Substitutions in a nanobody against a PD-(D/E)XK endonuclease

The target is a group I intron-associated PD-(D/E)XK endonuclease from Bacillaceae.

Target sequence: MNEAKKNSHMVGTVSELSVMLEYAKRGYTINLPTTPARYDFIAEKDGRSVKVQVKHGSTFNGERELLGFSKTPYNKRDVDVIAMFDSNDGTIYYIPTDHVEGMTSIRLRIEPYLYSVKSEKALIAEHYKKFIG

Starting nanobody, numbered sequentially rather than by an antibody scheme: QVQLVESGGGLVRPGGSLRLSCAASGSISEDDAFGWYRQAPGKQRELVARILGEILILYADSVKGRFTISRDNAKNAVYLQMNSLKPEDTAVYYCNALNMKNPGDEYWGQGTQVTVSS

Backbone model:
Amino acid sequence: MNEAKKNSHMVGTVSELSVMLEYAKRGYTINLPTTPARYDFIAEKDGRSVKVQVKHGSTFNGERELLGFSKTPYNKRDVDVIAMFDSNDGTIYYIPTDHVEGMTSIRLRIEPYLYSVKSEKALIAEHYKKFIG
Amino acid sequence: QVQLVESGGGLVRPGGSLRLSCAASGSISEDDAFGWYRQAPGKQRELVARILGEILILYADSVKGRFTISRDNAKNAVYLQMNSLKPEDTAVYYCNALNMKNPGDEYWGQGTQVTVSS
């Protein structure tokens, strides 16, 4: 595995484990798929389950945004929540899949817009900090 | 740098038990993730068990209820207790360590053979 692929794999693994740990801290049981699936894990508590897909948020737009890509469009039938992990400070953003249905990328604006300039394609990261169980 | 050395493998009859040990040397943090993987001939390496912190413990479905992962931070050791062994558990078992704070720090042991046969 060349250096770039190794770093990408490790970043993905750290992101997945970090999000799983947060669900576990809140009392969820973590179930991994045994065959390929669109979600990375299922979190279960009190007879209810959440299909979670984890994304490592890559720094974007002068470090003002996080960006995550998917080769397959997001689909709420397959995934309930996209959890975007910011490895810079360990923040996890919880995005309901229906907010990004059909998209292949997610842009989160981390820094607040000053006055009059907003990206029409970026979601406001502060709106997605609340845990979704 | 971290070095991992597995031990405790061997030949055992179906229904038997083995305890694998992984001795870690070097700088080990309580925040590091440890795991056991296995690879049978002609198959891809698969995760068997992982432990992160004291709360997140993951098992492959095929070993749930039979295998138990644990760690002893004072001894820098990770263990895999394998009970009710089946021929399908025959594989080389690898210890793995992952540094959760800085990407690129993943370590593997050399592996220990487990053979479950009559």
């Amino acid at each position: 595995m060349n250096e770039a692929k190794k770093n990408s794999h490790m970043v993905g693994t750290v992101s997945e484990l970090s999000v799983m740990l947060e669900y576990a801290k809140r009392g969820y049981t973590i179930n991994l798929p045994t065959t390929p699936a669109r979600y990375d894990f299922i979190a279960e508590k009190d007879g209810r389950s959440v299909k979670v897909q984890v994304k490592h948020g890559s720094t974007f737009n002068g470090e003002r945004e996080l960006l995550g890509f998917s080769k397959t469009p997001y689909n709420k039938r397959d995934v309930d929540v996209i959890a975007m992990f910011d490895s810079n400070d360990g923040t996890i953003y919880y995005i309901p899949t229906d907010h990004v249905e059909g998209m292949t990328s997610i842009r989160l604006r981390i820094e607040p817009y000053l006055y009059s300039v907003k990206s029409e394609k970026a979601l406001i990261a502060e709106h997605y900090k609340k845990f979704i169980g | 740098q971290v070095q991992l050395v597995e031990s405790g493998g061997g030949l055992v009859r179906p229904g038997g038990s083995l305890r694998l040990s992984c001795a870690a040397s070097g700088s080990i943090s309580e925040d590091d993730a440890f795991g056991w993987y296995r690879q049978a001939p002609g198959k891809q390496r698969e995760l068997v068990a992982r432990i992160l912190g004291e709360i997140l413990i993951l098992y492959a479905d095929s070993v749930k209820g039979r295998f138990t992962i644990s760690r002893d931070n004072a001894k820098n050791a990770v263990y895999l207790q394998m009970n009710s062994l089946k021929p399908e558990d025959t594989a080389v078992y690898y210890c793995n360590a992952l540094n959760m704070k800085n990407p690129g720090d993943e370590y593997w042991g050399q592996g220990t053979q487990v053979t479950v046969s009559s």

Every structure and binding outcome described here is a computational prediction, not a measurement.

The first trial makes I55V in the nanobody's CDR2, where Ile55 lies against the target's Ala24 and Lys25. Predicted binding is essentially unchanged, and the starting design stays. Valine reaches the same two residues, so isoleucine's extra carbon appears to add little.

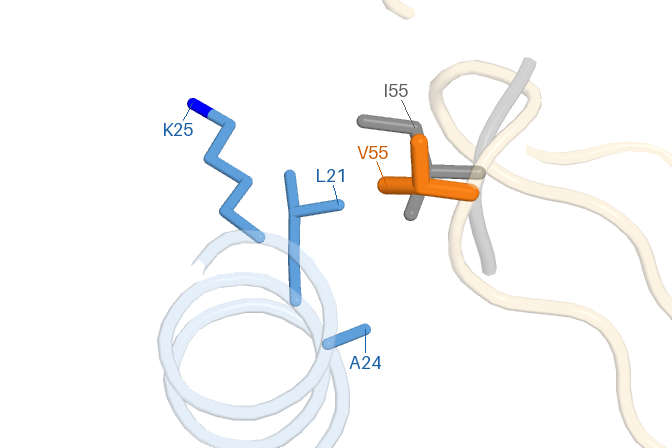
I55V, with the old side chain in gray, the new one in orange and target residues Leu21, Ala24 and Lys25 in blue. These views use one predicted model apiece and draw its polar contacts as dashes; the discussion ignores those that don't recur across predictions.

Trial 2 tests R50N in CDR2, replacing an arginine that rests on Leu17 in a target helix. Computed binding goes down sharply, and the nanobody can no longer be placed with confidence. Arginine's long, flexible stem can cover a leucine, which a short, polar asparagine probably cannot do. Arg50 is kept.

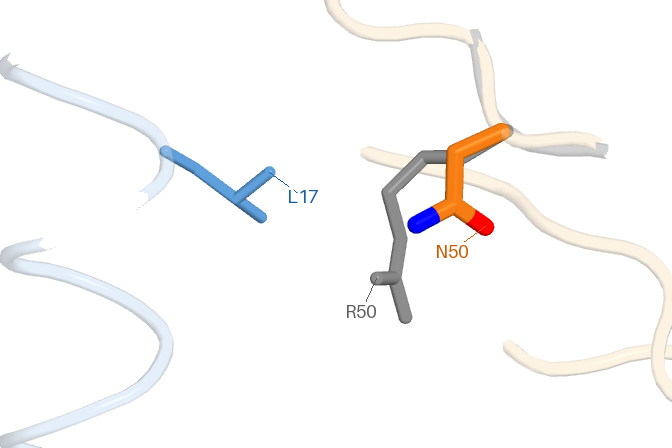
R50N laid onto the earlier design's pose, beside target Leu17.

In trial 3, L58R changes the CDR2 leucine that meets Ile30 on a target strand. The variant ranks far lower and is dropped. It has no reliable pose, plausibly because a long, charged side chain is hard to accommodate at a nonpolar contact.

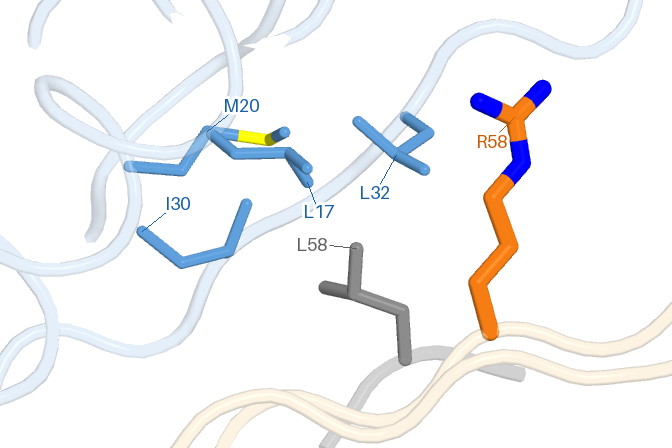
L58R with target Leu17, Met20, Ile30 and Leu32.

Trial 4 moves to CDR3 with N102L, at an asparagine with no consistent target contact. Predicted binding is stronger, and this becomes the best design so far. Leu102 settles against the target's Val14, Phe85, Ser87 and Asp89, while neighboring Pro103 gains a contact with target Asn7. The likely benefit is that leucine covers nonpolar surface on Val14 and Phe85, extending the interface beyond the helix.

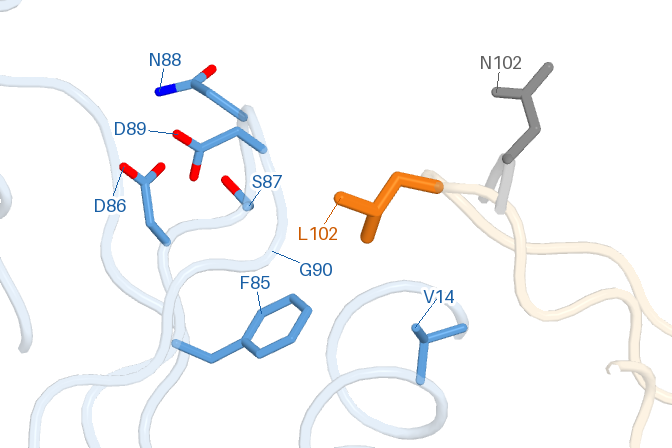
N102L with target Val14 and the stretch from Phe85 to Gly90.

Trial 5 combines L56P and P103G. Leu56 in CDR2 sits among the target's Met20, Leu21, Ala24 and Ile30, while Pro103 touches Asn7 and shares a backbone hydrogen bond with target Val11. The pair is predicted to impair binding severely and is discarded. No dependable pose emerges. Proline could strip away hydrophobic contact and distort CDR2, and glycine could loosen CDR3, but their effects cannot be separated.

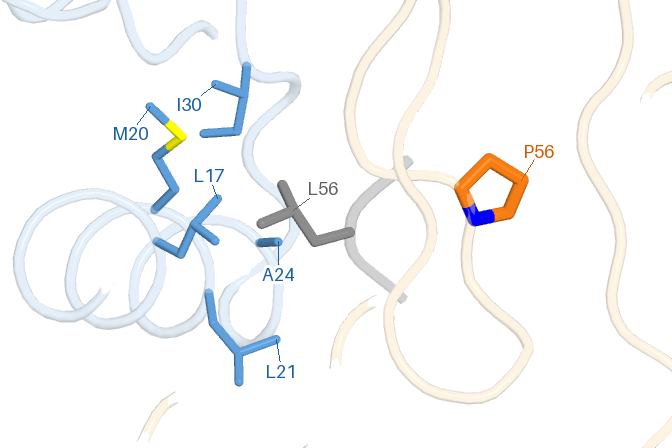
L56P overlaid on the earlier pose, with target Met20, Leu21, Ala24 and Ile30.

Trial 6 pairs I55D with L56P, altering both the contact with target Ala24 and Lys25 and the adjoining one around Met20 and Leu21. This variant is predicted to bind far more weakly and is set aside, its placement uncertain. Suspicion falls on the proline shared with trial 5, although the cost of partly burying an aspartate may contribute.

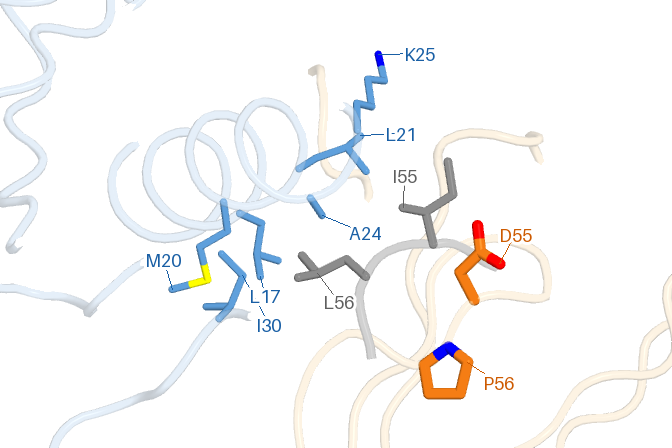
I55D and L56P on the earlier pose, near target Met20, Leu21, Ala24, Lys25 and Ile30.

In trial 7, I55V at the contact with target Ala24 and Lys25 accompanies L102Y, which replaces the leucine lying on Val14, Phe85, Ser87 and Asp89. The design ranks far lower and is not kept. The model finds no convincing complex. Since I55V alone was neutral, tyrosine is the likelier cause, perhaps because its rigid ring is too large for the site.

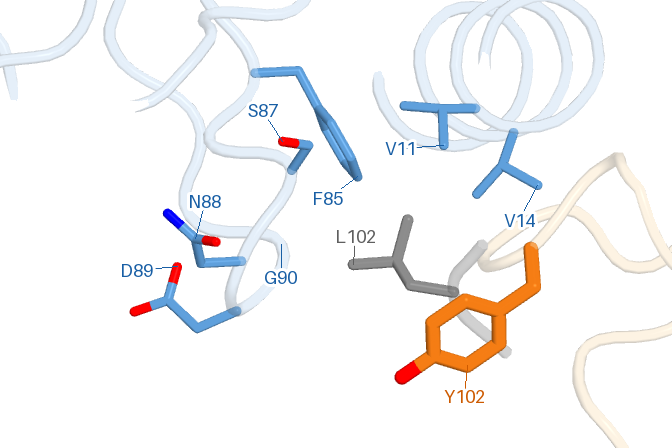
L102Y superposed on the earlier pose, with target Val14, Phe85, Ser87 and Asp89.

Trial 8 makes L98A in CDR3, shortening a leucine that touches target Met10. Predicted binding is much weaker, so leucine stays. With alanine the pose is undetermined. Nonpolar bulk seems to matter here, either to fill space beside the target helix or to support the shape of CDR3.

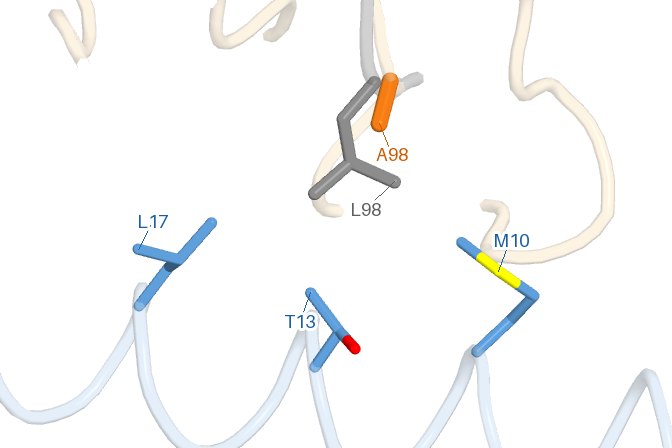
L98A on the earlier pose, facing target Met10, Thr13 and Leu17.

Trial 9 joins L58V, at the contact with target Ile30, to L102N, at the site around target Val14 and Phe85. Computed binding goes down steeply, and neither substitution is retained. The complex is not confidently modelled. Asparagine presumably gives back the gain of trial 4, and valine may be too short to reach Ile30, but the share of each is unknown.

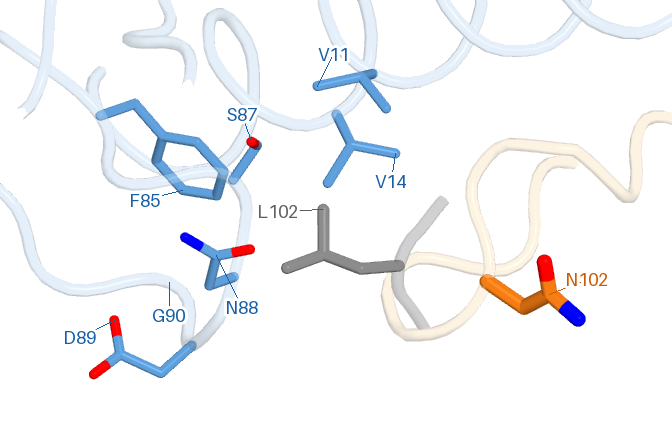
L102N laid onto the earlier pose, with target Val14, Phe85, Ser87 and Asp89.

Trial 10 brings I55V and L56F to the CDR2 pair that covers target Met20, Leu21, Ala24, Lys25 and Ile30. The result ranks far below the best design so far and is dropped. No trustworthy pose is available to inspect, but valine was tolerated before, which suggests that phenylalanine fits poorly in the space leucine occupies, hydrophobic though it is.

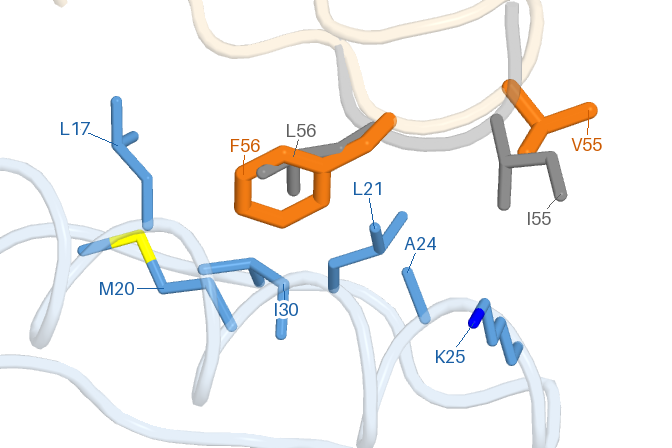
I55V and L56F overlaid on the earlier pose, with target Met20, Leu21, Ala24, Lys25 and Ile30.

In trial 11, I55E changes the residue on target Ala24 and Lys25, and L102Q the one on Val14 and Phe85. Together they are predicted to impair binding greatly and are discarded. The nanobody has no well-defined position. Glutamate might in principle pair with Lys25, but both substitutions put polar groups where hydrocarbon made the contact, which may cost more than it returns.

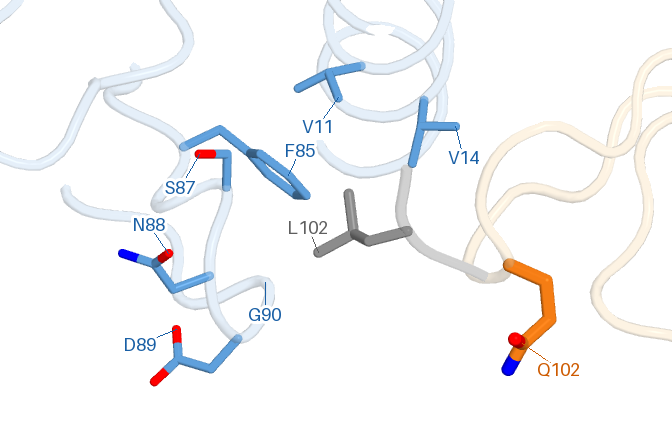
L102Q on the earlier pose, beside target Val14, Phe85, Ser87 and Asp89.

Trial 12 combines I55V, again at target Ala24 and Lys25, with L98I, at the leucine touching target Met10. The variant is predicted to bind more tightly and becomes the best design so far, carrying both substitutions along with Leu102. Val55 keeps the same partners, Ile98 only grazes Met10, Thr13 and Leu17, and framework Asp61 loses its contact with target Thr34. These contacts do not explain the gain. The earlier neutrality of I55V points toward Ile98, whose branching near the backbone might steady CDR3, but L98I is not tested alone.

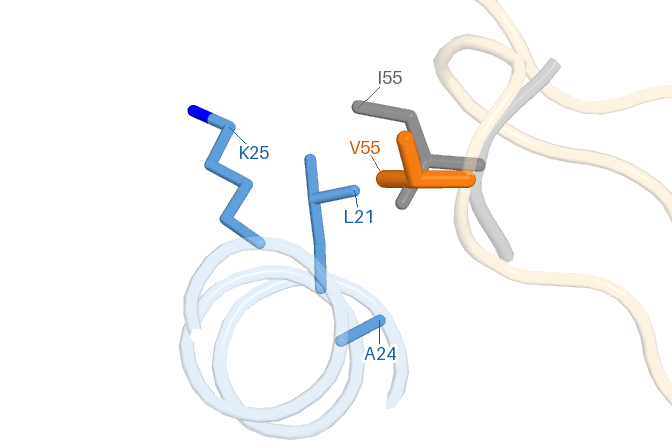
I55V with target Leu21, Ala24 and Lys25.

Trial 13 tests L56V and L102W. Leu56 lies on target Met20, Leu21, Ala24 and Ile30, and Leu102 now on Val14, Phe85 and Ser87. Predicted binding is far weaker, and both leucines stay. The variant yields no credible pose. Valine may underfill one site, tryptophan may crowd the other, or both.

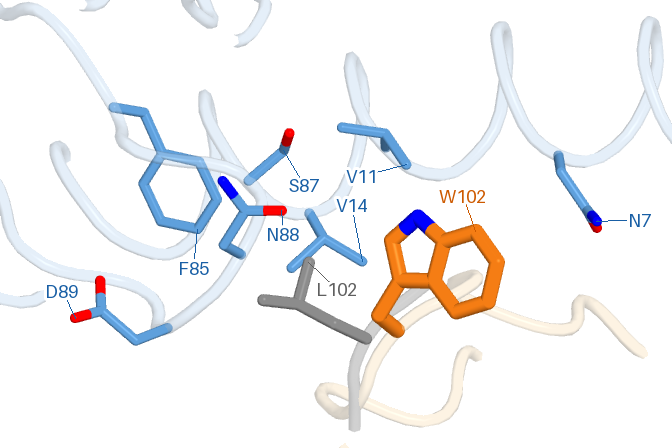
L102W superposed on the earlier pose, with target Val11, Val14, Phe85 and Ser87.

Trial 14 turns to CDR1 with A33L, where alanine just brushes target Leu17. Computed binding goes down by a wide margin, and alanine is kept. With no secure pose, a reasonable guess is that leucine crowds a spot where the nanobody's Arg50, Leu52 and Met100 already converge on Leu17.

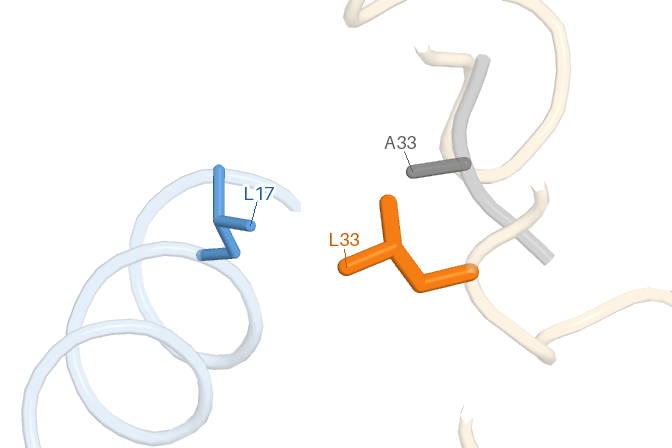
A33L beside target Leu17.

Trial 15 makes G53Q, at a CDR2 glycine that scarcely reaches target Leu21, together with L102N, at the contact with Val14, Phe85 and Ser87. The variant ranks about the same, so the best design so far stands. Gln53 and Val55 now lean on Leu21, Ile98 on Met10 and Pro103 on Val11. Meanwhile Asn102 has no stable partner, Pro103 loses its Asn7 contact and its hydrogen bond to Val11, and a salt bridge between the nanobody's Asp105 and target Lys6 disappears. The gains may offset the losses, so Leu102 appears dispensable in this combination.

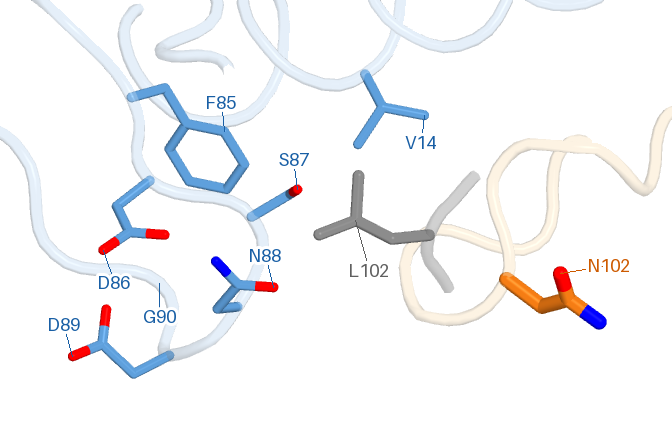
L102N with target Val14 and the segment from Phe85 to Gly90.

In trial 16, R50Y replaces the arginine lying on target Leu17. The design is predicted to bind much more weakly and is dropped. Tyr50 still touches Leu17, but the salt bridge from Asp105 to target Lys6 is lost. Taken with R50N, this suggests that touching Leu17 is not enough, and that arginine's charge or flexible reach also matters.

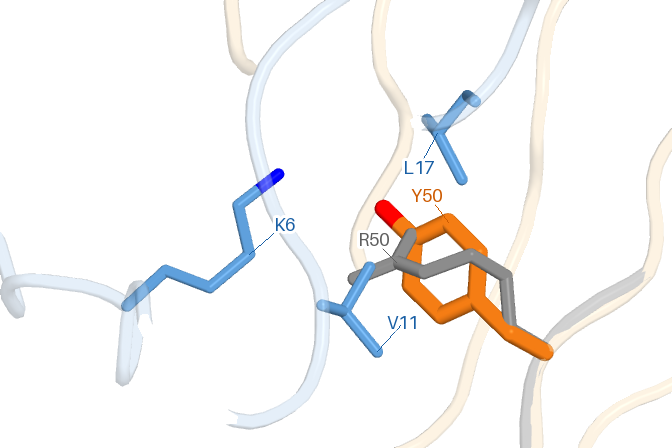
R50Y with the old binder laid onto the new pose, showing target Lys6, Val11 and Leu17.

Trial 17 makes L52V in CDR2, at a leucine spanning target Leu17 and Leu21. It ranks far lower and is not adopted. The pose shifts, with Val52 now meeting target Phe69, Leu58 leaving Ile30, and Pro103 losing both its Asn7 contact and its hydrogen bond to Val11. Leucine's reach probably helps hold the nanobody in register along the helix.

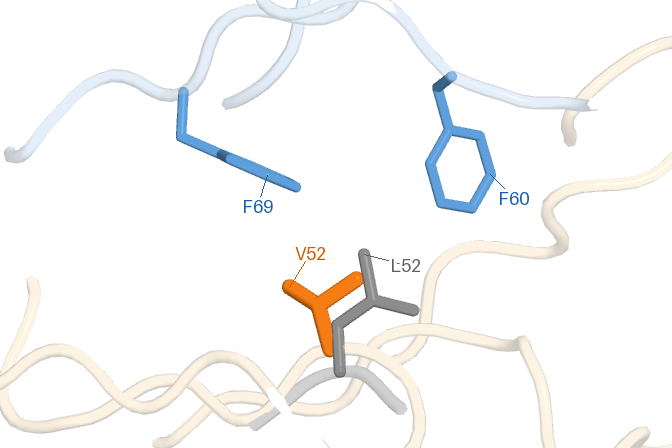
L52V with the old binder laid onto the new pose, showing target Phe60 and Phe69.

The best design overall comes from trial 12 and carries I55V, L98I and N102L. It ranks far higher than the start, and its interface is predicted with confidence.

Final sequence: QVQLVESGGGLVRPGGSLRLSCAASGSISEDDAFGWYRQAPGKQRELVARILGEVLILYADSVKGRFTISRDNAKNAVYLQMNSLKPEDTAVYYCNAINMKLPGDEYWGQGTQVTVSS

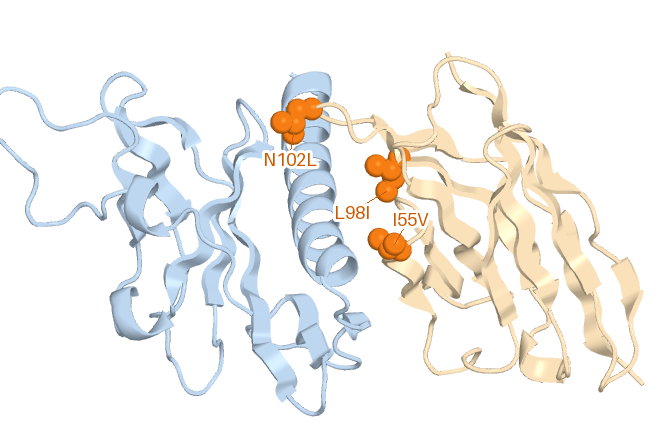
The whole final complex, with the target in pale blue, the binder in pale orange and side chains that differ from the start as orange spheres.

The predictions favor a mostly aliphatic binder surface fitted closely to the target's helical face from Met10 to Lys25 and to nearby Ile30. In CDR2, that means Arg50 on Leu17, Leu52 across Leu17 and Leu21, Leu56 among Met20, Leu21, Ala24 and Ile30, and Leu58 on Ile30, with valine or isoleucine at 55. In CDR3, they favor a bulky aliphatic residue at 98, isoleucine in the best design, and leucine at 102 against Val14 and Phe85, although asparagine there does about as well when paired with Gln53. The modelled interface also uses Met100 on Val14 and Leu17, Pro103 at Asn7 and Val11, Asp105 with Lys6 and Glu106 on Met10, none of them tested individually.

The predictions disfavor asparagine or tyrosine at binder position 50, shortening 52 or 98, arginine at 58 and added bulk at 33. Less certainly, because the substitutions came in pairs, they also disfavor acidic residues at 55, replacements for Leu56 and large aromatic rings at 102. On this surface, a side chain's size and shape appear to count as much as its hydrophobicity.